Mutating a minibinder against a MoaD family protein

The target is a MoaD family protein from Thermotogaceae: MKIRFGNMVDNLVGIKEIEVCGRSLDEIFKNLSSSLKKNVNLLIDEKRESVYLVVENDGKFLKNWVIALHNGVNLLDIDRDALQDGELVIFVPVSGG

The starting design is an 80-residue minibinder: GSYYYRDLLPDEGVEILERNNLEKYADPSITQATFLRAPGNVYHVFEKLDDSIRVLTFNEDTKKAFLEDLDTGEVIELPQ

The two are predicted to dock like this:
Amino acid sequence: MKIRFGNMVDNLVGIKEIEVCGRSLDEIFKNLSSSLKKNVNLLIDEKRESVYLVVENDGKFLKNWVIALHNGVNLLDIDRDALQDGELVIFVPVSGG
Amino acid sequence: GSYYYRDLLPDEGVEILERNNLEKYADPSITQATFLRAPGNVYHVFEKLDDSIRVLTFNEDTKKAFLEDLDTGEVIELPQ
Repeated sequence: MKIRFGNMVDNLVGIKEIEVCGRSLDEIFKNLSSSLKKNVNLLIDEKRESVYLVVENDGKFLKNWVIALHNGVNLLDIDRDALQDGELVIFVPVSGG
Repeated sequence: GSYYYRDLLPDEGVEILERNNLEKYADPSITQATFLRAPGNVYHVFEKLDDSIRVLTFNEDTKKAFLEDLDTGEVIELPQ
């Protein structure tokens, strides 16, 4: 899985893009965290239909609402149990005001 | 913002661009485009051309539009 971090998210994570192995989101983010030596996870709130990027910084966890697109499709709208390889883009959209 | 983003059908996305005179900032005929609706009347057009990614954000209530380059982080407000 190629992971790209856009907008201010790349500054928070410390990289713009990385290739990571994994057959599930949990495995991908576990391997990402190991590669970065920093806890980086997704929190998916099905009830609020929201995705959050959770990043450990200085012993604190910073939770940021994000858009996550897998191969151009909203991560909330895919079968995450049958995750295909490709590209995951994670960013914070401009608020519009 | 913490609520559902929905993919729009391509025809719905193009209609939103045209009725707001934004078609010149996104061209789904030559790019991979994903149209998203945020809560309220806010729209995002995620547009990928090769490895370049741009996001157009438009609030139909305020008529404010922004174009962001996700590679550089540069954001410009578009004239309306």

All structures and binding outcomes here are computed predictions, not measurements.

1. The starting design is the first template. Mutating its isoleucine 53 to valine and leucine 70 to methionine gives a variant with lower predicted affinity. In the template, Ile53 rests against target Arg4 and Val89, and Leu70 against target Phe91. Reshaping these side chains may spoil that fit, but the variant cannot be placed reliably on the target. The template stays.

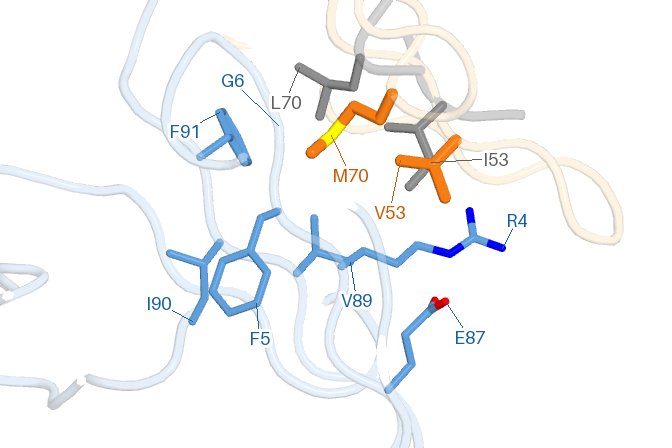
Isoleucine 53 to valine and leucine 70 to methionine, with old side chains gray, new ones orange, and target residues including Arg4, Val89 and Phe91 blue. Here and below, any dashes link polar atoms that lie close in one sampled model; the description keeps to bonds found in a majority of the models.

2. The modeled complex suggests that glycine 1 to tryptophan with glutamate 68 to glutamine greatly tightens binding relative to the template. Binder position 1 has no steady contact before or after. Glu68 simply lies against target Val94, whereas Gln68 hydrogen-bonds to the backbone of target Val92 and Val94 and touches Pro93. An amide can donate hydrogen bonds as well as accept them, which probably suits this loop better than a carboxylate, although neither mutation is tested alone. This variant becomes the template.

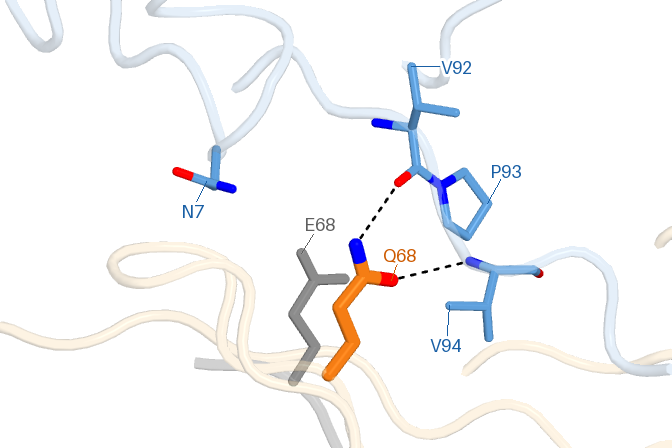
Glutamate 68 to glutamine, beside target Val92, Pro93 and Val94.

3. Asparagine 21 to glycine and threonine 57 to valine are built into the template, and the variant is predicted to be much the weaker binder. Binder Asn21 has no steady target contact, while Thr57 touches target Val94. Valine removes a hydroxyl beside that target loop, and glycine may loosen the binder's own fold. Without a dependable model of the complex, both explanations remain guesses. Neither mutation is kept.

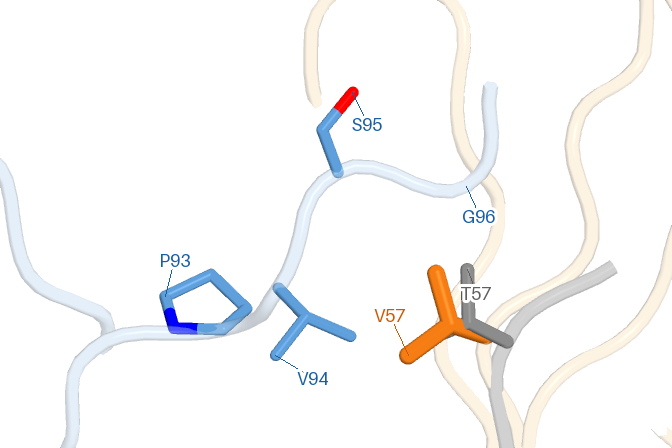
Threonine 57 to valine, with target Pro93, Val94, Ser95 and Gly96.

4. With phenylalanine 46 to proline and glycine 73 to alanine, predicted recognition of the target is far poorer than the template's. Binder Phe46 covers the hydrophobic target residues Leu69, Val89 and Phe91, while Gly73 only grazes target Asn7. Proline removes both the aromatic ring and a backbone hydrogen-bond donor, so it may disrupt the binder's strand. No clear binding arrangement emerges, and the pair is dropped.

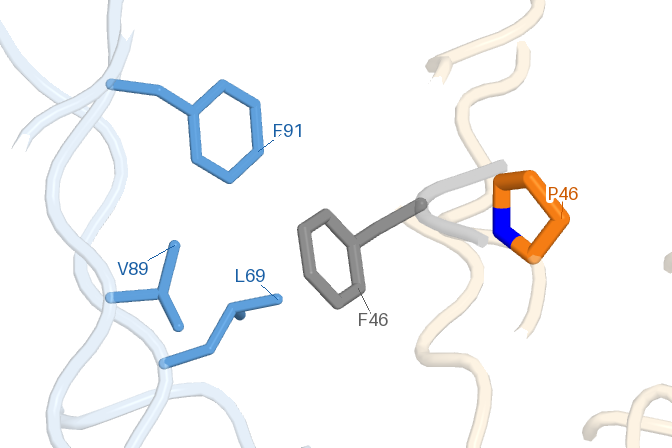
Phenylalanine 46 to proline, overlaid on the template's pose, with target Leu69, Val89 and Phe91.

5. The variant carrying leucine 36 to tyrosine and isoleucine 53 to valine has far lower computed affinity than the template, which is retained. Binder Leu36 nestles among target Ile67, Leu69 and Asn74, and Ile53 meets target Arg4. Tyrosine may be too bulky or valine too short, but the variant's placement is too uncertain to tell. Val53 also appears in variant 1, again with a second mutation, so its own effect is unknown.

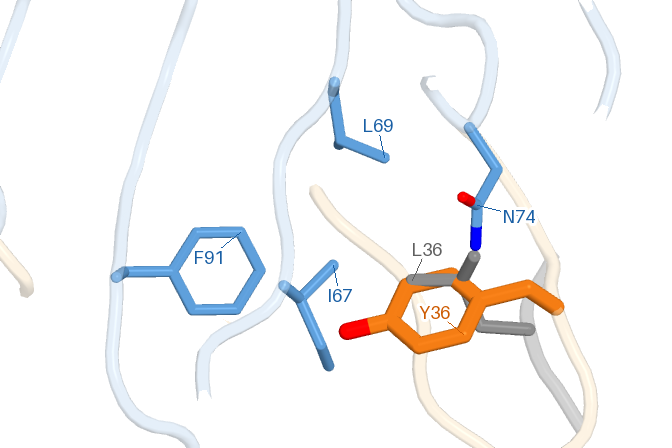
Leucine 36 to tyrosine, among target Ile67, Leu69, Asn74 and Phe91.

6. Modeling suggests that phenylalanine 46 to valine with isoleucine 53 to tyrosine loosens binding, so the template stands. Binder Val46 still reaches target Leu69 and Phe91 but trades Val89 for Ile67. Binder Tyr53 lies against target Leu69 and Val89, giving up the contact that isoleucine makes with target Arg4. The hydrophobic patch remains in contact, so the shape of the packing may matter as well as its chemistry.

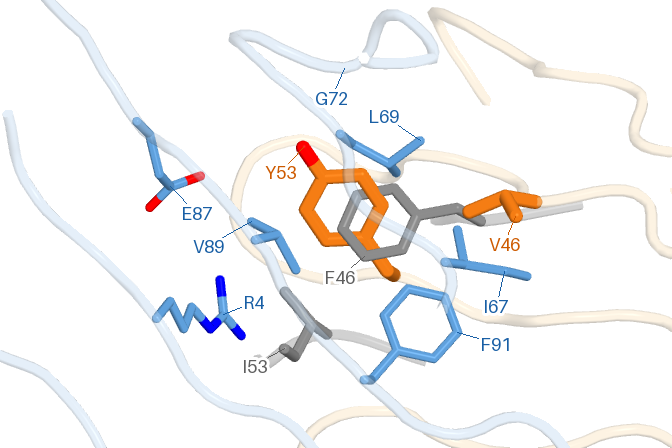
Phenylalanine 46 to valine and isoleucine 53 to tyrosine, with target Arg4, Ile67, Leu69, Val89 and Phe91.

7. Introducing aspartate 51 to phenylalanine and phenylalanine 66 to histidine yields a much weaker predicted binder than the template. Binder Asp51 has a backbone hydrogen bond with target Arg4, and Phe66 lies over target Val94 and Gly96. The mutations remove a negative charge near that arginine and make the ring at 66 more polar. Either could hurt, and there is no trustworthy complex to distinguish them. Both are discarded.

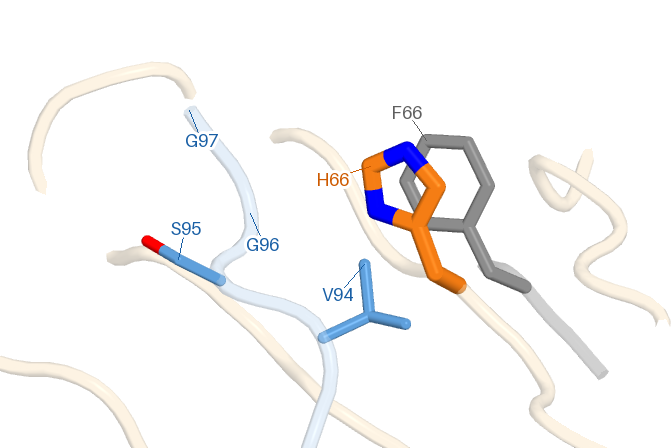
Phenylalanine 66 to histidine, beside target Val94, Ser95, Gly96 and Gly97.

8. With phenylalanine 66 to serine alone, computed recognition is far poorer, and the template is unchanged. The variant has no well-defined position on the target, but this single mutation shows that binder position 66 matters in the predictions. A broad nonpolar ring can cover target Val94 and lie close to Gly96, which has no side chain. Small, polar serine probably cannot supply that surface.

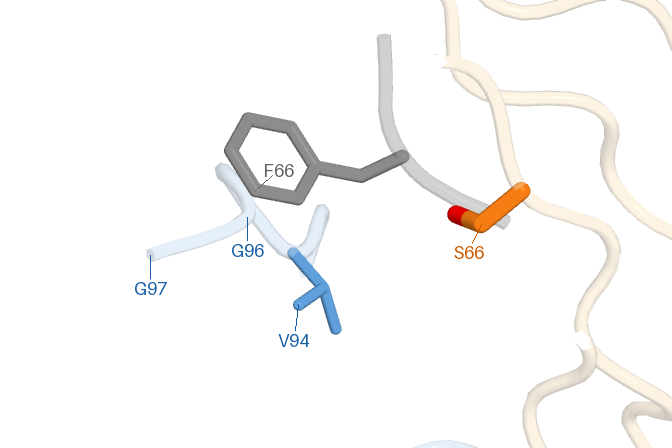
Phenylalanine 66 to serine, with target Val94, Gly96 and Gly97.

9. Glutamate 23 to aspartate with proline 39 to arginine gives higher predicted affinity than the template. Neither original residue steadily touches the target, nor does Asp23. Binder Arg39, however, hydrogen-bonds to target Ser50 and Tyr52 and leans on Trp65, a mixed site suited to a long side chain with a flat, polar tip. Nearby, binder Ala38 gains contact with target Trp65 and Asn41 bonds to target Ser95, while binder Leu36 and His44 lose some packing. Arg39 is a plausible contributor, though the pair is not separated here. Both mutations enter the template.

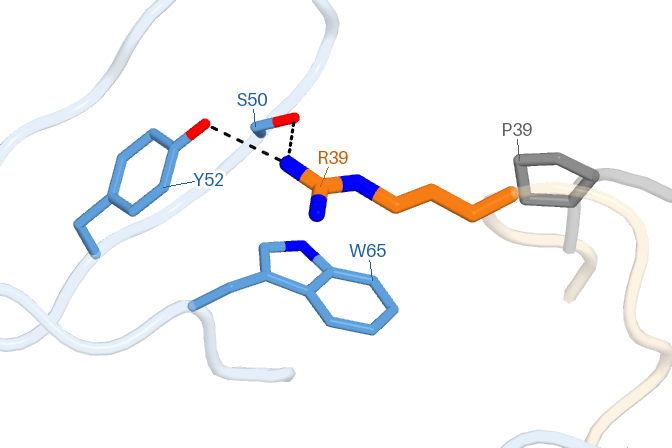
Proline 39 to arginine, with target Ser50, Tyr52 and Trp65.

10. The modeled complex indicates that valine 55 to leucine with aspartate 71 to threonine greatly loosens binding relative to the template. Binder Leu55 keeps the contact with target Phe91 and adds Pro93. Binder Asp71 has a salt bridge to target Arg4 and a backbone hydrogen bond with target Lys16, whereas Thr71 hardly reaches either. Losing the charge pair may outweigh the added packing, or leucine may itself disturb the fit. Neither is carried forward.

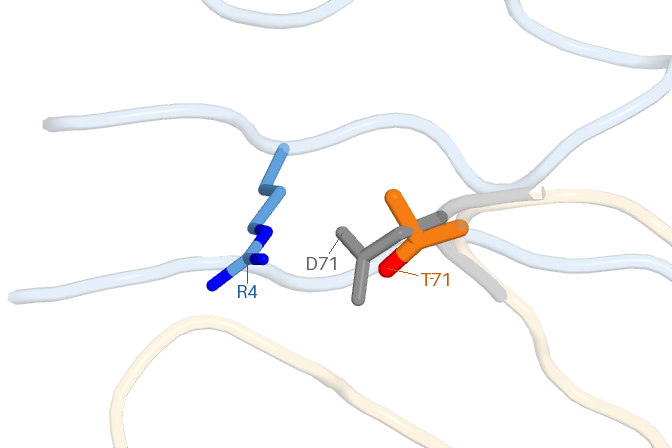
Aspartate 71 to threonine, beside target Arg4.

11. Glutamate 47 to arginine, made alone in the template, produces the stronger predicted binder. Binder Glu47 places a negative charge close to target Glu87, and Arg47 replaces this likely repulsion with a salt bridge. The new positive charge is also near target Arg4, but the balance appears favorable, perhaps because binder Asp51 and Asp71 pair with that arginine. This variant becomes the template.

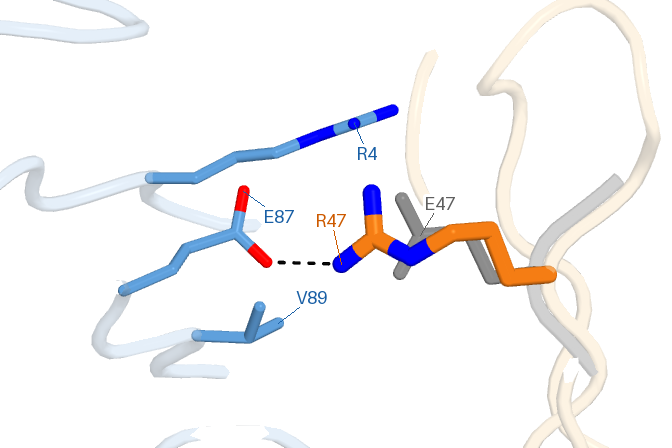
Glutamate 47 to arginine, with target Arg4, Glu87 and Val89.

12. In the arginine 39 to isoleucine variant, predicted recognition is poorer than the template's. Binder Ile39 still touches target Trp65, but its side chain cannot hydrogen-bond to Ser50 or Tyr52. Binder Thr57 also loses its bond to the backbone of target Val94. Hydrophobic contact alone seems an incomplete substitute for arginine's polar tip, and Arg39 stays.

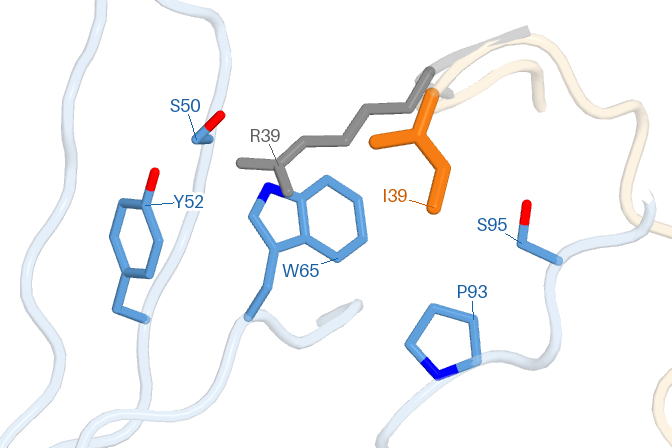
Arginine 39 to isoleucine, near target Ser50, Tyr52 and Trp65.

13. Asparagine 41 to arginine with phenylalanine 66 to tyrosine lowers computed affinity, leaving the template in place. Binder Asn41 hydrogen-bonds to target Ser95 and the backbone of Gly96, whereas Arg41 merely brushes target Gly96 and Gly97. Binder Tyr66 preserves the ring's contacts, but Tyr43 and Thr57 lose their bonds to the backbone of target Val94. A short amide may fit this end of the target better than arginine, although tyrosine's added hydroxyl could also carry a cost.

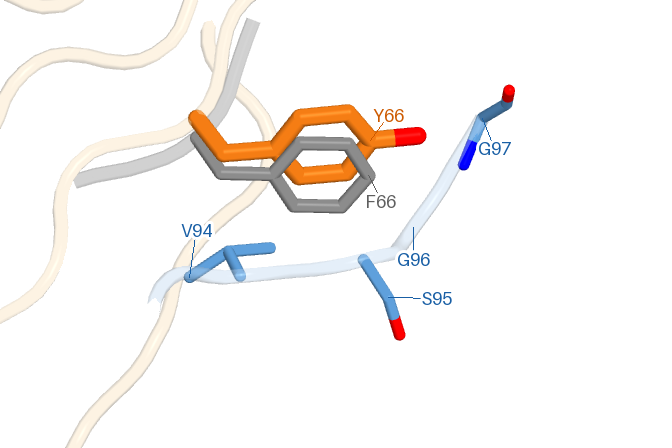
Phenylalanine 66 to tyrosine, with target Val94, Ser95, Gly96 and Gly97.

14. Modeling suggests that arginine 39 to asparagine with threonine 72 to aspartate loosens binding relative to the template. Binder Asn39 touches target Trp65 but, though polar, seems too short to bond with Ser50 and Tyr52. Binder Asp72 loses threonine's marginal contact with target Asn7, and Thr57 again loses its bond to target Val94. The resemblance to variant 12 points toward the missing arginine. Both mutations are set aside.

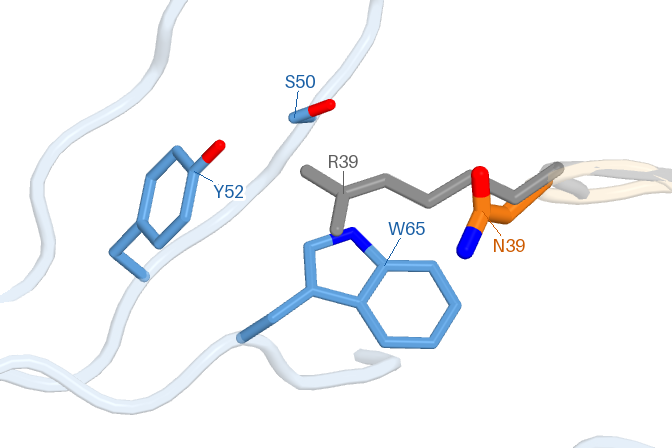
Arginine 39 to asparagine, beside target Ser50, Tyr52 and Trp65.

15. Built from the template, the variant with asparagine 41 to methionine and valine 55 to glutamate is expected to bind far more weakly. Methionine lacks the amide with which binder Asn41 engages target Ser95 and Gly96, and glutamate puts a charge where Val55 meets target Phe91. Both are plausible penalties, but the complex is too uncertain to confirm either. The template is kept.

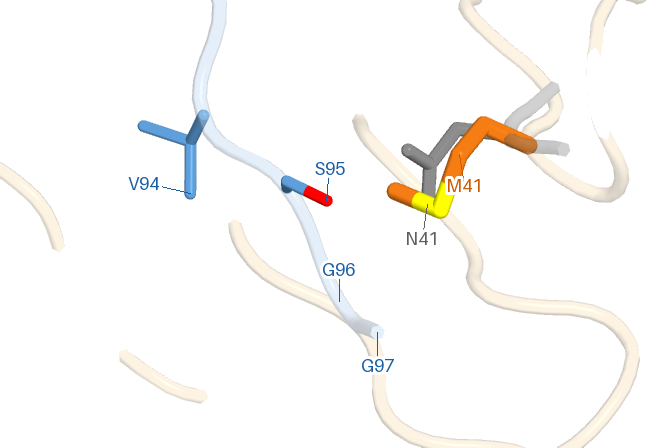
Asparagine 41 to methionine, overlaid on the template's pose, with target Val94, Ser95, Gly96 and Gly97.

16. With isoleucine 53 to glutamate and glycine 73 to asparagine, modeled recognition is far poorer, and the template stands. Binder Glu53 forms a salt bridge with target Arg4 and still touches Val89, while Asn73 settles against target Asn7. Binder Asp51, however, loses its own salt bridge to target Arg4. The new acid may merely displace an existing partner while bringing charge to a hydrophobic surface, but the contacts do not fully explain so large a drop.

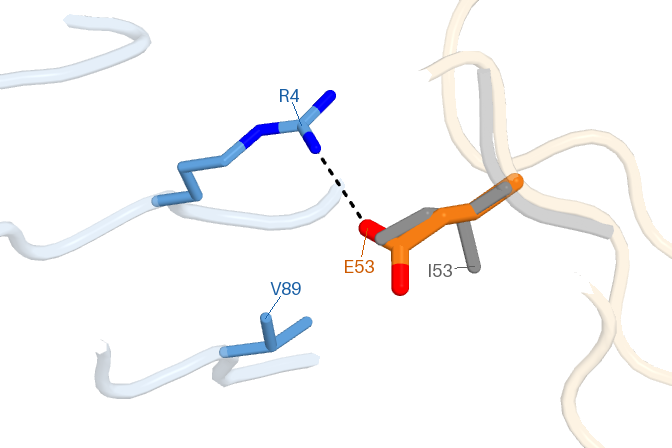
Isoleucine 53 to glutamate, with target Arg4 and Val89.

17. Arginine 39 to glycine with arginine 47 to phenylalanine gives far lower predicted affinity than the template. Glycine has no side chain to reach target Ser50, Tyr52 or Trp65, and phenylalanine cannot form a salt bridge with target Glu87. No reliable complex is obtained, so these losses are inferred, though they agree with variants 11 and 12. Neither mutation is kept.

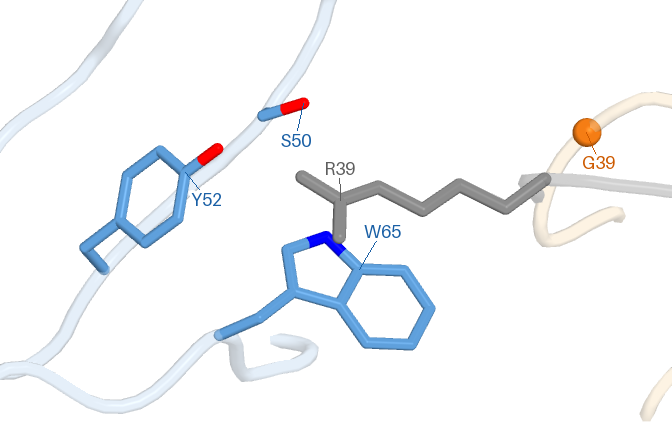
Arginine 39 to glycine, near target Ser50, Tyr52 and Trp65.

The best design is variant 11, predicted to bind far better than the starting design. It carries glycine 1 to tryptophan, glutamate 23 to aspartate, proline 39 to arginine, glutamate 47 to arginine and glutamate 68 to glutamine.

Its sequence is: WSYYYRDLLPDEGVEILERNNLDKYADPSITQATFLRARGNVYHVFRKLDDSIRVLTFNEDTKKAFLQDLDTGEVIELPQ

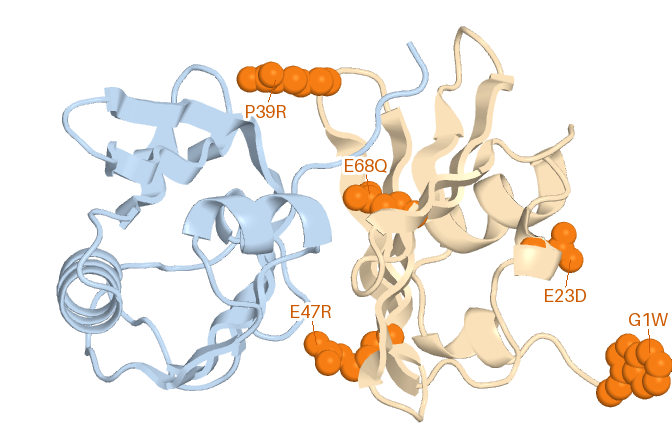
The whole final complex, with the target pale blue, the binder pale orange and side chains that differ from the start as orange spheres.

The predictions favor a nonpolar binder face over target Ile67, Leu69, Val89 and Phe91. In the final model, binder Leu36, Tyr43, Val45, Ile53, Val55 and Leu70 supply it, with Val45 making contacts that belong to Phe46 in earlier models. Along the target's tail, from Val92 to Gly96, they favor phenylalanine at binder position 66 and neutral hydrogen-bonding side chains: Asn41, Thr57 and Gln68.

Around this core, the predictions favor well-placed charges. Binder Arg39 reaches target Ser50, Tyr52 and Trp65, binder Arg47 pairs with target Glu87, and binder Asp51 and Asp71 pair with target Arg4.

Single mutations argue most directly against serine at binder position 66, isoleucine at 39 and glutamate at 47. Paired mutations more tentatively discourage acids at 53 or 55, proline in the strand at 46, and replacing Asn41 or either aspartate that faces target Arg4.